Student: The target is a DUF503 domain-containing protein from Bacillota: MRVLIIKVYLRAQWVHSLKEKRMIIKSIISRLRNKFNVSVSEIDYQDIHKEMAIGIVAICGTAAIADSTMESIISFIEENTDATITNIECEKEVF

The starting antibody Fv, numbered sequentially along each chain, is: VH: EVQLVQSGAEVKKPGSSVKVSCKASGGTFSNYAISWVRQAPGQGLEWMGAIDGDTGTTNYAQKFQGRVTITADESTSTAYMELSSLRSEDTAVYYCARQLNISAALRYWGQGTLVTVSS VL: NFMLTQPHSVSESPGKTVTISCTRSSGSIDDNIVQWYQQRPGSAPTTVIYEAGNRPSGVPDRFSGSIDSSSNSASLTISGLKTEDEADYYCQSSDKEKEVLIFGGGTKLTVL

Tutor: Every structure and binding outcome here comes from computation, not experiment.

Student: Is the light-chain variant L:E51D going to bind the target worse?

Tutor: Yes, it is predicted to bind worse. In CDR-L2, L:E51 hydrogen-bonds with target W14, T81 and the D82 backbone. Aspartate keeps the charge but may lack the reach, and no reliable pose emerges. The start remains the incumbent.

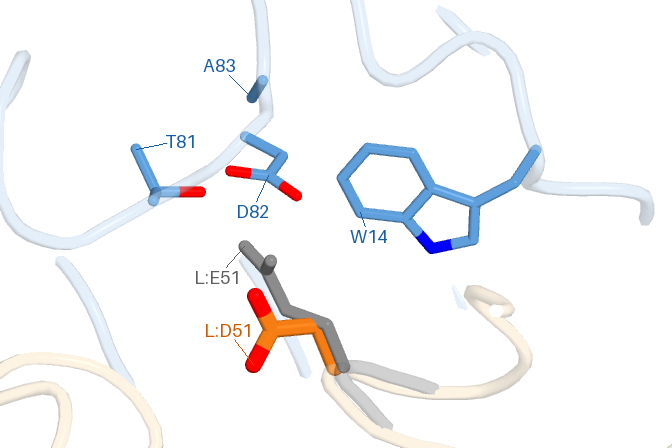
L:E51D is shown with the old side chain gray, the new one orange, and target W14, T81, D82 and A83 blue. These views use one predicted model apiece and draw its polar contacts as dashes; the text follows the consensus of the predictions, so the two can differ.

Student: Does L:A52Y disrupt association with the target?

Tutor: Yes, predicted association is severely disrupted. This CDR-L2 alanine rests against target E20 and I24. The variant cannot be placed with confidence, perhaps because the ring is too bulky.

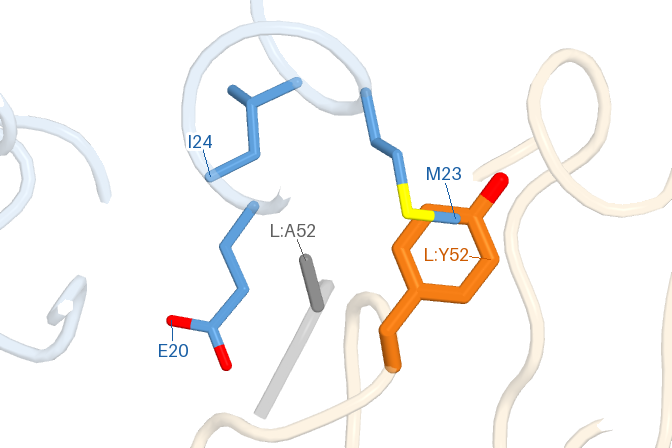
L:A52Y is laid onto the incumbent's pose beside target E20, M23 and I24.

Student: On the heavy chain, is H:T55E harmful or helpful to the complex?

Tutor: Very harmful, in the prediction. This CDR-H2 threonine has no steady target contact, and the variant has no dependable pose, so contacts leave the loss unexplained.

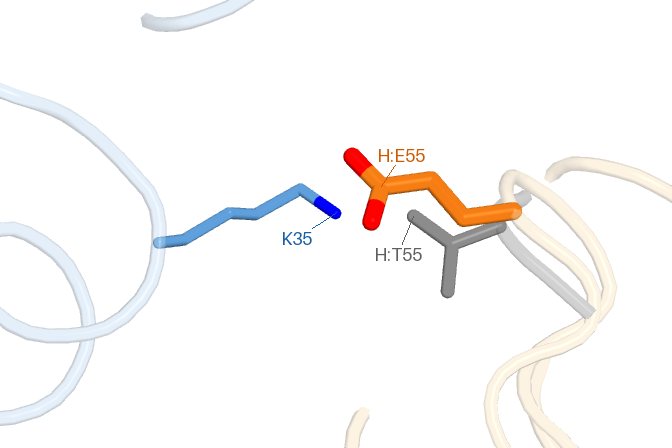
H:T55E is laid onto the incumbent's pose near target K35.

Student: Which direction does binding move with L:K96D and L:E97S?

Tutor: Upward, as computed, so both join the incumbent. In CDR-L3, L:96 gives up a faint touch on target S30, while L:97 now grazes target R31. Elsewhere, L:A52 gains a backbone hydrogen bond to target W14. The benefit may be indirect, and neither mutation can be credited alone.

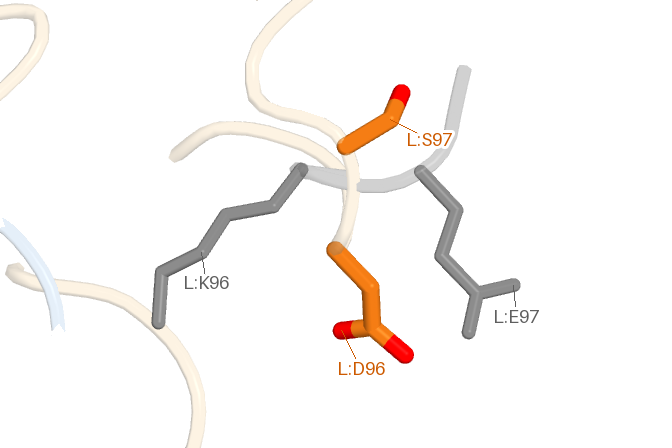
L:K96D and L:E97S are shown with the old binder laid onto the new pose and no target residue close enough to draw.

Student: Do L:Y50R and L:N54V leave binding intact?

Tutor: No, they greatly impair predicted binding. Framework L:Y50 and CDR-L2 L:N54 both hydrogen-bond to target D82, and L:N54 also lies against target W14. Valine's side chain cannot hydrogen-bond, but with paired mutations and no trustworthy pose, the cause stays uncertain.

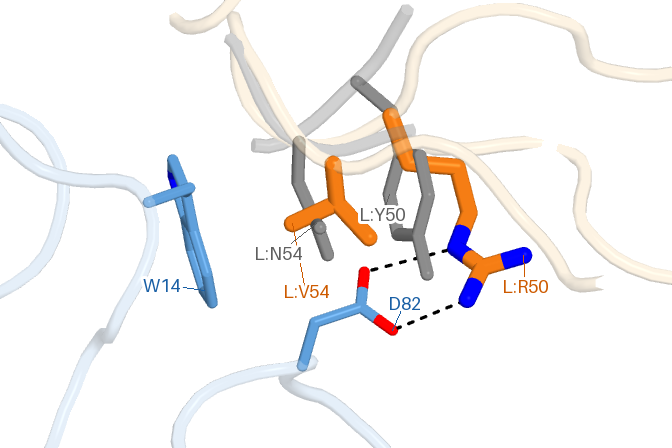
L:N54V and L:Y50R appear with target W14 and D82.

Student: If a variant with H:I102S and L:N54R were made, would it lose grip?

Tutor: Yes, its grip is expected to loosen sharply. In CDR-H3, H:I102 nestles among target S27, I28, R31, F76, N80 and T81. Serine adds hydrogen bonds but packs only against I28. L:R54 still meets target W14 and bonds to the D82 backbone. Lost hydrophobic packing is a plausible cause, though this step does not isolate it.

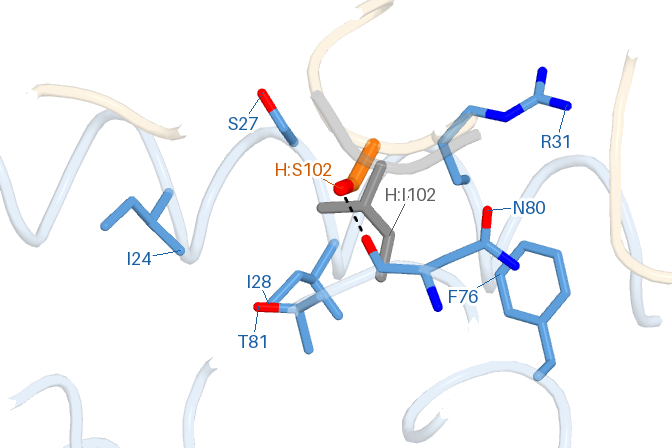
H:I102S appears with target I24, S27, I28, R31, F76, N80 and T81.

Student: Is H:S30G going to bind worse?

Tutor: No, about equally by prediction, and the incumbent stays. This CDR-H1 residue hydrogen-bonds to target K35 through its backbone, which glycine does too.

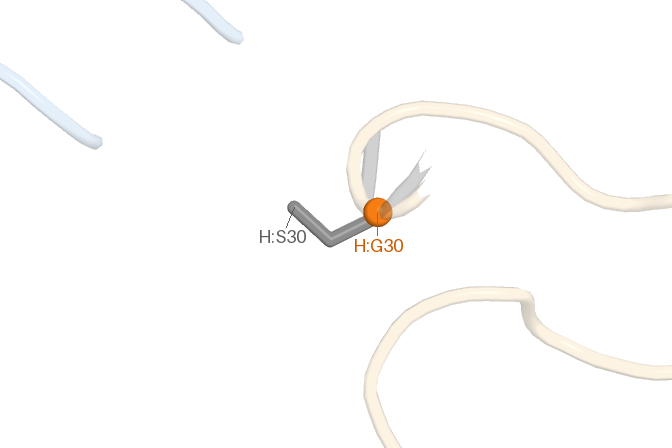
H:S30G is shown with no target residue near enough to draw.

Student: Does H:N101E disrupt association?

Tutor: No, modelled association is promoted, making this the incumbent. The CDR-H3 asparagine contacts target F76 and bonds through its backbone to target R31 and N80. Glutamate keeps the F76 and N80 contacts and forms salt bridges with target R31 and K35. H:D52 also gains a bridge to K35, so charge pairing may contribute.

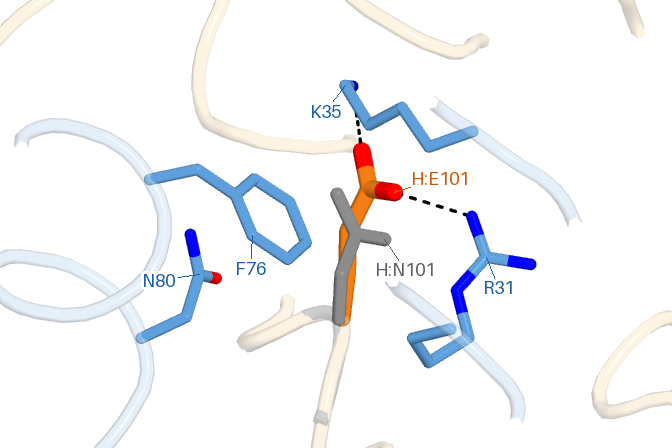
H:N101E appears with target R31, K35, F76 and N80.

Student: Are H:N31K and L:A52I harmful or helpful together?

Tutor: Neither; the prediction is roughly neutral, and they are not kept. In CDR-H1, lysine retains a hydrogen bond to target S75 but loses those to E79 and N80. Isoleucine loses alanine's backbone bond to target W14 but adds contact with M23. Gains and losses may cancel.

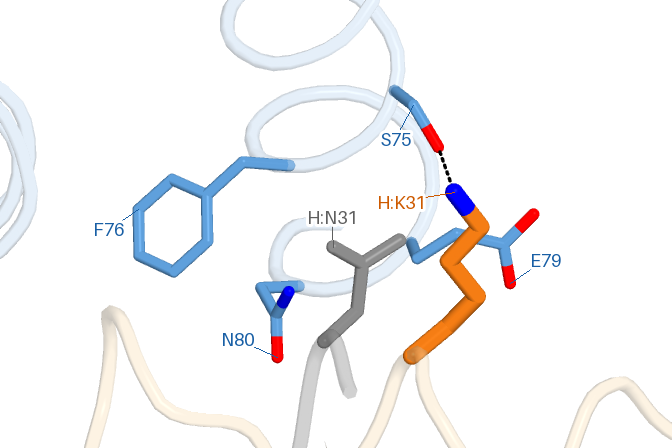
H:N31K appears with target S75, F76, E79 and N80.

Student: Which way does binding move with L:N54K and L:D96M?

Tutor: Downward, in the prediction. Lysine swaps a hydrogen bond to target D82 for a salt bridge, while methionine only brushes target S30, where aspartate has no steady contact. Elsewhere, H:T28 loses its hydrogen bonds to target E79, which may outweigh the new bridge.

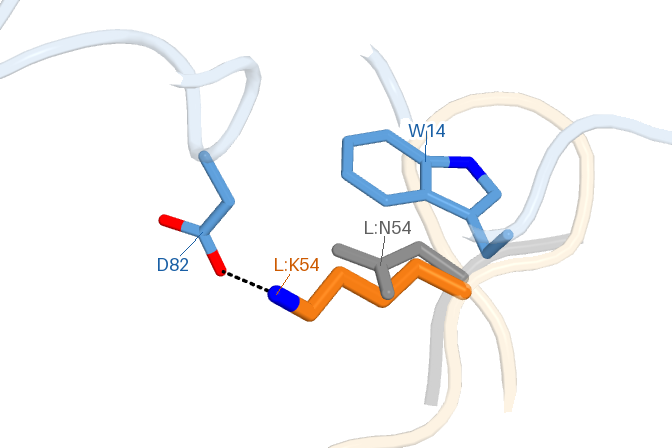
L:N54K appears with target W14 and D82.

Student: Do H:T28V and L:D31L leave binding intact?

Tutor: No, they impair computed binding. H:T28 in CDR-H1 hydrogen-bonds to target E79, and L:D31 in CDR-L1 forms a salt bridge with target K26. Their nonpolar replacements hardly reach those charged partners, and either loss could matter.

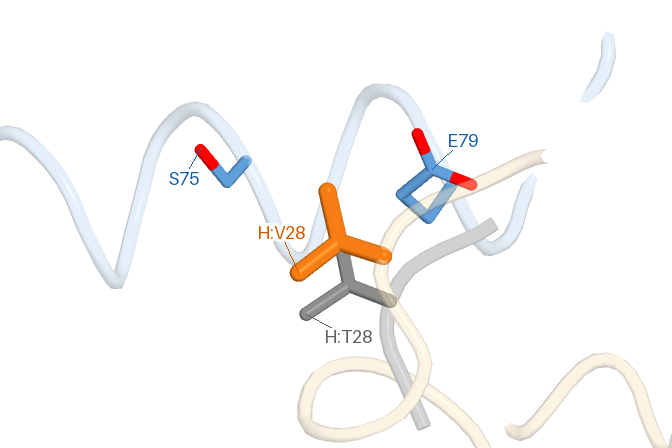
H:T28V appears with target S75 and E79.

Student: Would a variant with H:I102Y and L:A52Y lose grip?

Tutor: Yes, its modelled grip loosens greatly. The pose shifts: H:Y102 leaves isoleucine's pocket for target S30, R31 and N34, while L:Y52 keeps none of alanine's contacts. Both rings may be too large, though L:A52Y is already very damaging alone.

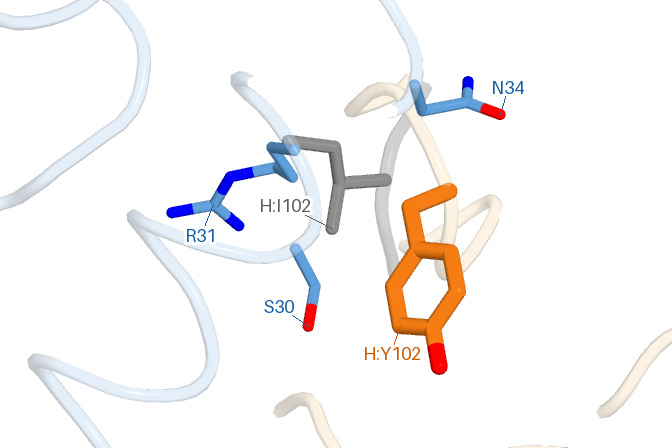
H:I102Y appears with target S30, R31 and N34, with the old binder laid onto the new pose.

Student: Is L:E51N going to bind worse?

Tutor: Yes, far worse by prediction. The incumbent's glutamate lies against target W14, I24 and T81 and bonds to the D82 backbone, whereas asparagine yields no convincing pose. Like aspartate it is shorter, and it also lacks the charge, so both properties may count.

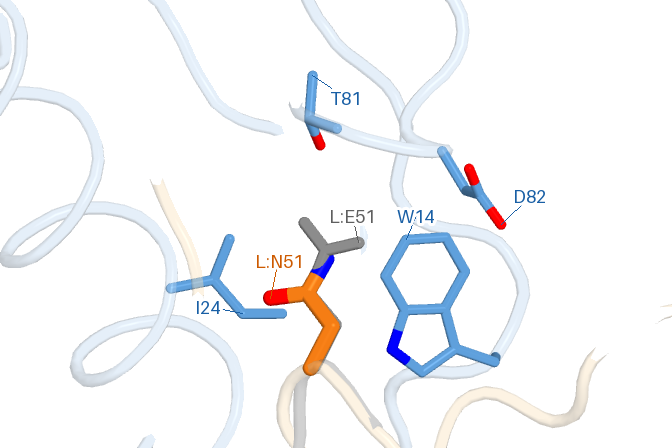
L:E51N appears with target W14, I24, T81 and D82.

Student: Do H:S30N and L:D31Y disrupt association?

Tutor: Yes, predicted association is disrupted. H:30 only skims target K35 with either residue, while L:Y31 rests against target K26 without aspartate's salt bridge. That echoes the step with L:D31L and suggests the charge is useful, though neither step isolates it.

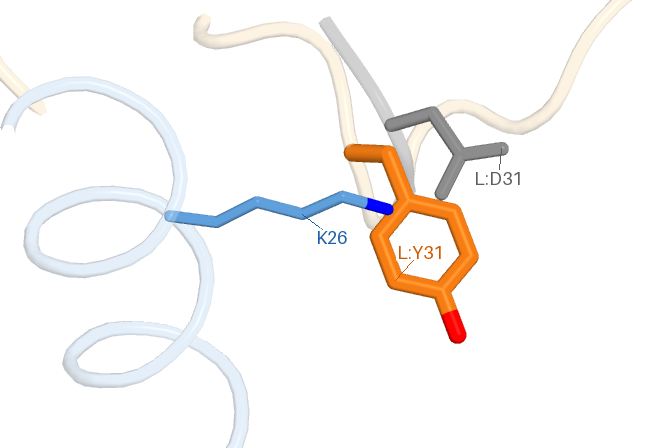
L:D31Y appears with target K26.

Student: Is H:E101L harmful or helpful?

Tutor: Helpful, as modelled, and it becomes the incumbent. Leucine gives up the salt bridges to target R31 and K35, but lies against R31 and F76, with its backbone bonding to R31 and N80. Since glutamate beats asparagine and leucine beats glutamate, charge is not required. Nonpolar packing beside the aromatic ring and arginine's hydrocarbon stem may be worth more.

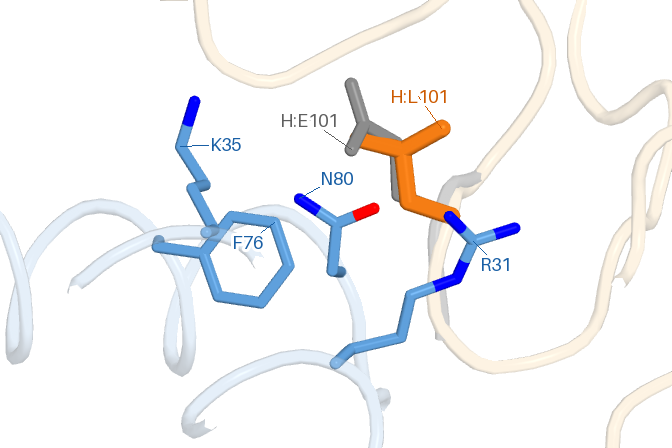
H:E101L appears with target R31, K35, F76 and N80.

Student: Which direction does binding move with L:G53L?

Tutor: Nowhere; predicted binding stays flat, and glycine is retained. This CDR-L2 position goes from grazing target W14 to resting on E20. Losses elsewhere, including the bridge from L:D31 to target K26, may offset that gain.

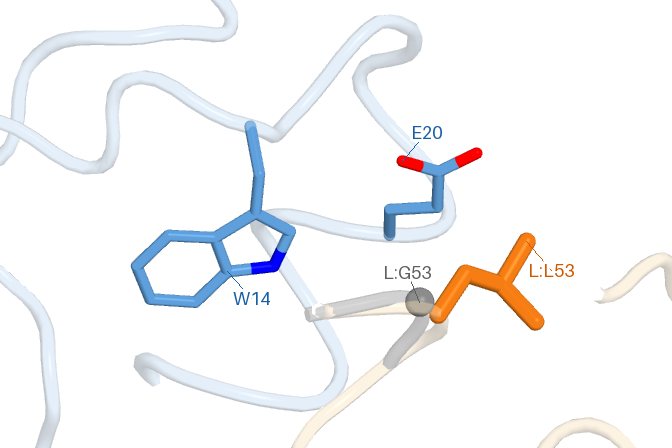
L:G53L appears with target W14 and E20.

Student: Do L:D30E and L:A52V leave binding intact?

Tutor: Yes, computed binding is essentially untouched, so the incumbent stands. In CDR-L1, glutamate preserves the salt bridge to target K19. Valine, like isoleucine, trades the backbone bond to target W14 for contact with M23, suggesting room for moderate bulk.

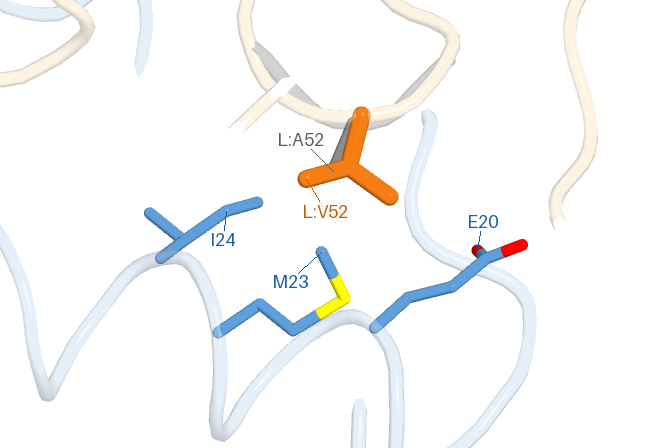
L:A52V appears with target E20, M23 and I24.

Student: If L:E51R were made, would it lose grip?

Tutor: Yes, its predicted grip loosens drastically. Glutamate's network with target W14, I24, T81 and D82 gives way to no reliable pose. Although D82 is acidic, a positive side chain does not help, perhaps because glutamate accepts a hydrogen bond from its backbone, a role arginine's side chain cannot fill.

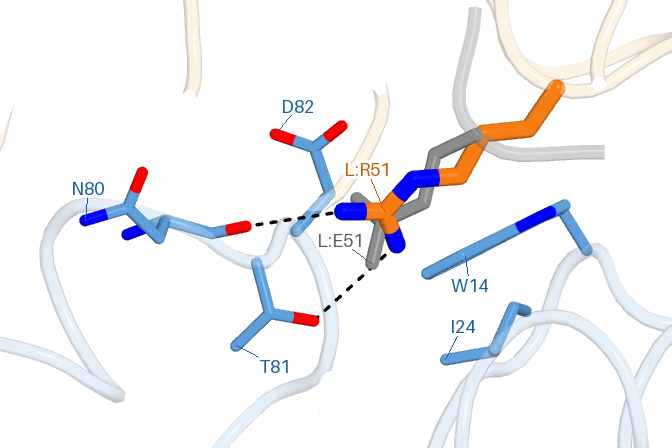
L:E51R appears with target W14, I24, N80, T81 and D82.

Student: Which design is best overall?

Tutor: The one carrying H:N101L, L:K96D and L:E97S, predicted to bind far better than the start, with a confidently modelled interface: VH: EVQLVQSGAEVKKPGSSVKVSCKASGGTFSNYAISWVRQAPGQGLEWMGAIDGDTGTTNYAQKFQGRVTITADESTSTAYMELSSLRSEDTAVYYCARQLLISAALRYWGQGTLVTVSS VL: NFMLTQPHSVSESPGKTVTISCTRSSGSIDDNIVQWYQQRPGSAPTTVIYEAGNRPSGVPDRFSGSIDSSSNSASLTISGLKTEDEADYYCQSSDDSKEVLIFGGGTKLTVL

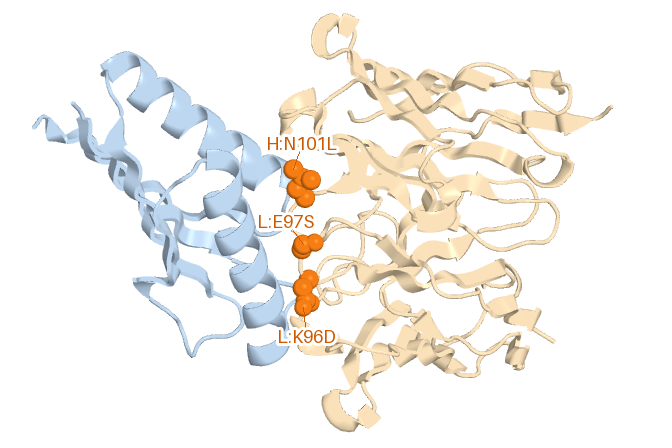
The whole final complex shows the target pale blue, the binder pale orange, and side chains that differ from the start as orange spheres.

Student: What does this target want from a binder?

Tutor: The predictions favor aliphatic side chains in CDR-H3: leucine at H:101 against target R31 and F76, and isoleucine at H:102 among I28, F76 and their neighbors. Facing target W14, T81 and D82, they favor glutamate at L:51 over aspartate, asparagine or arginine. L:52 suits alanine and appears to tolerate valine or isoleucine, but not tyrosine.

Around that core, the favored design keeps polar partners: H:T28 and H:N31 for target E79, L:N54 for target D82, and acids at L:30 and L:31 for target K19 and K26. Evidence for these, for H:102 and for the CDR-L3 pair comes from combined mutations, so it is less certain. The predictions argue against glutamate at H:55, replacing L:Y50 and L:N54 with arginine and valine, and assuming that an extra salt bridge means a better design.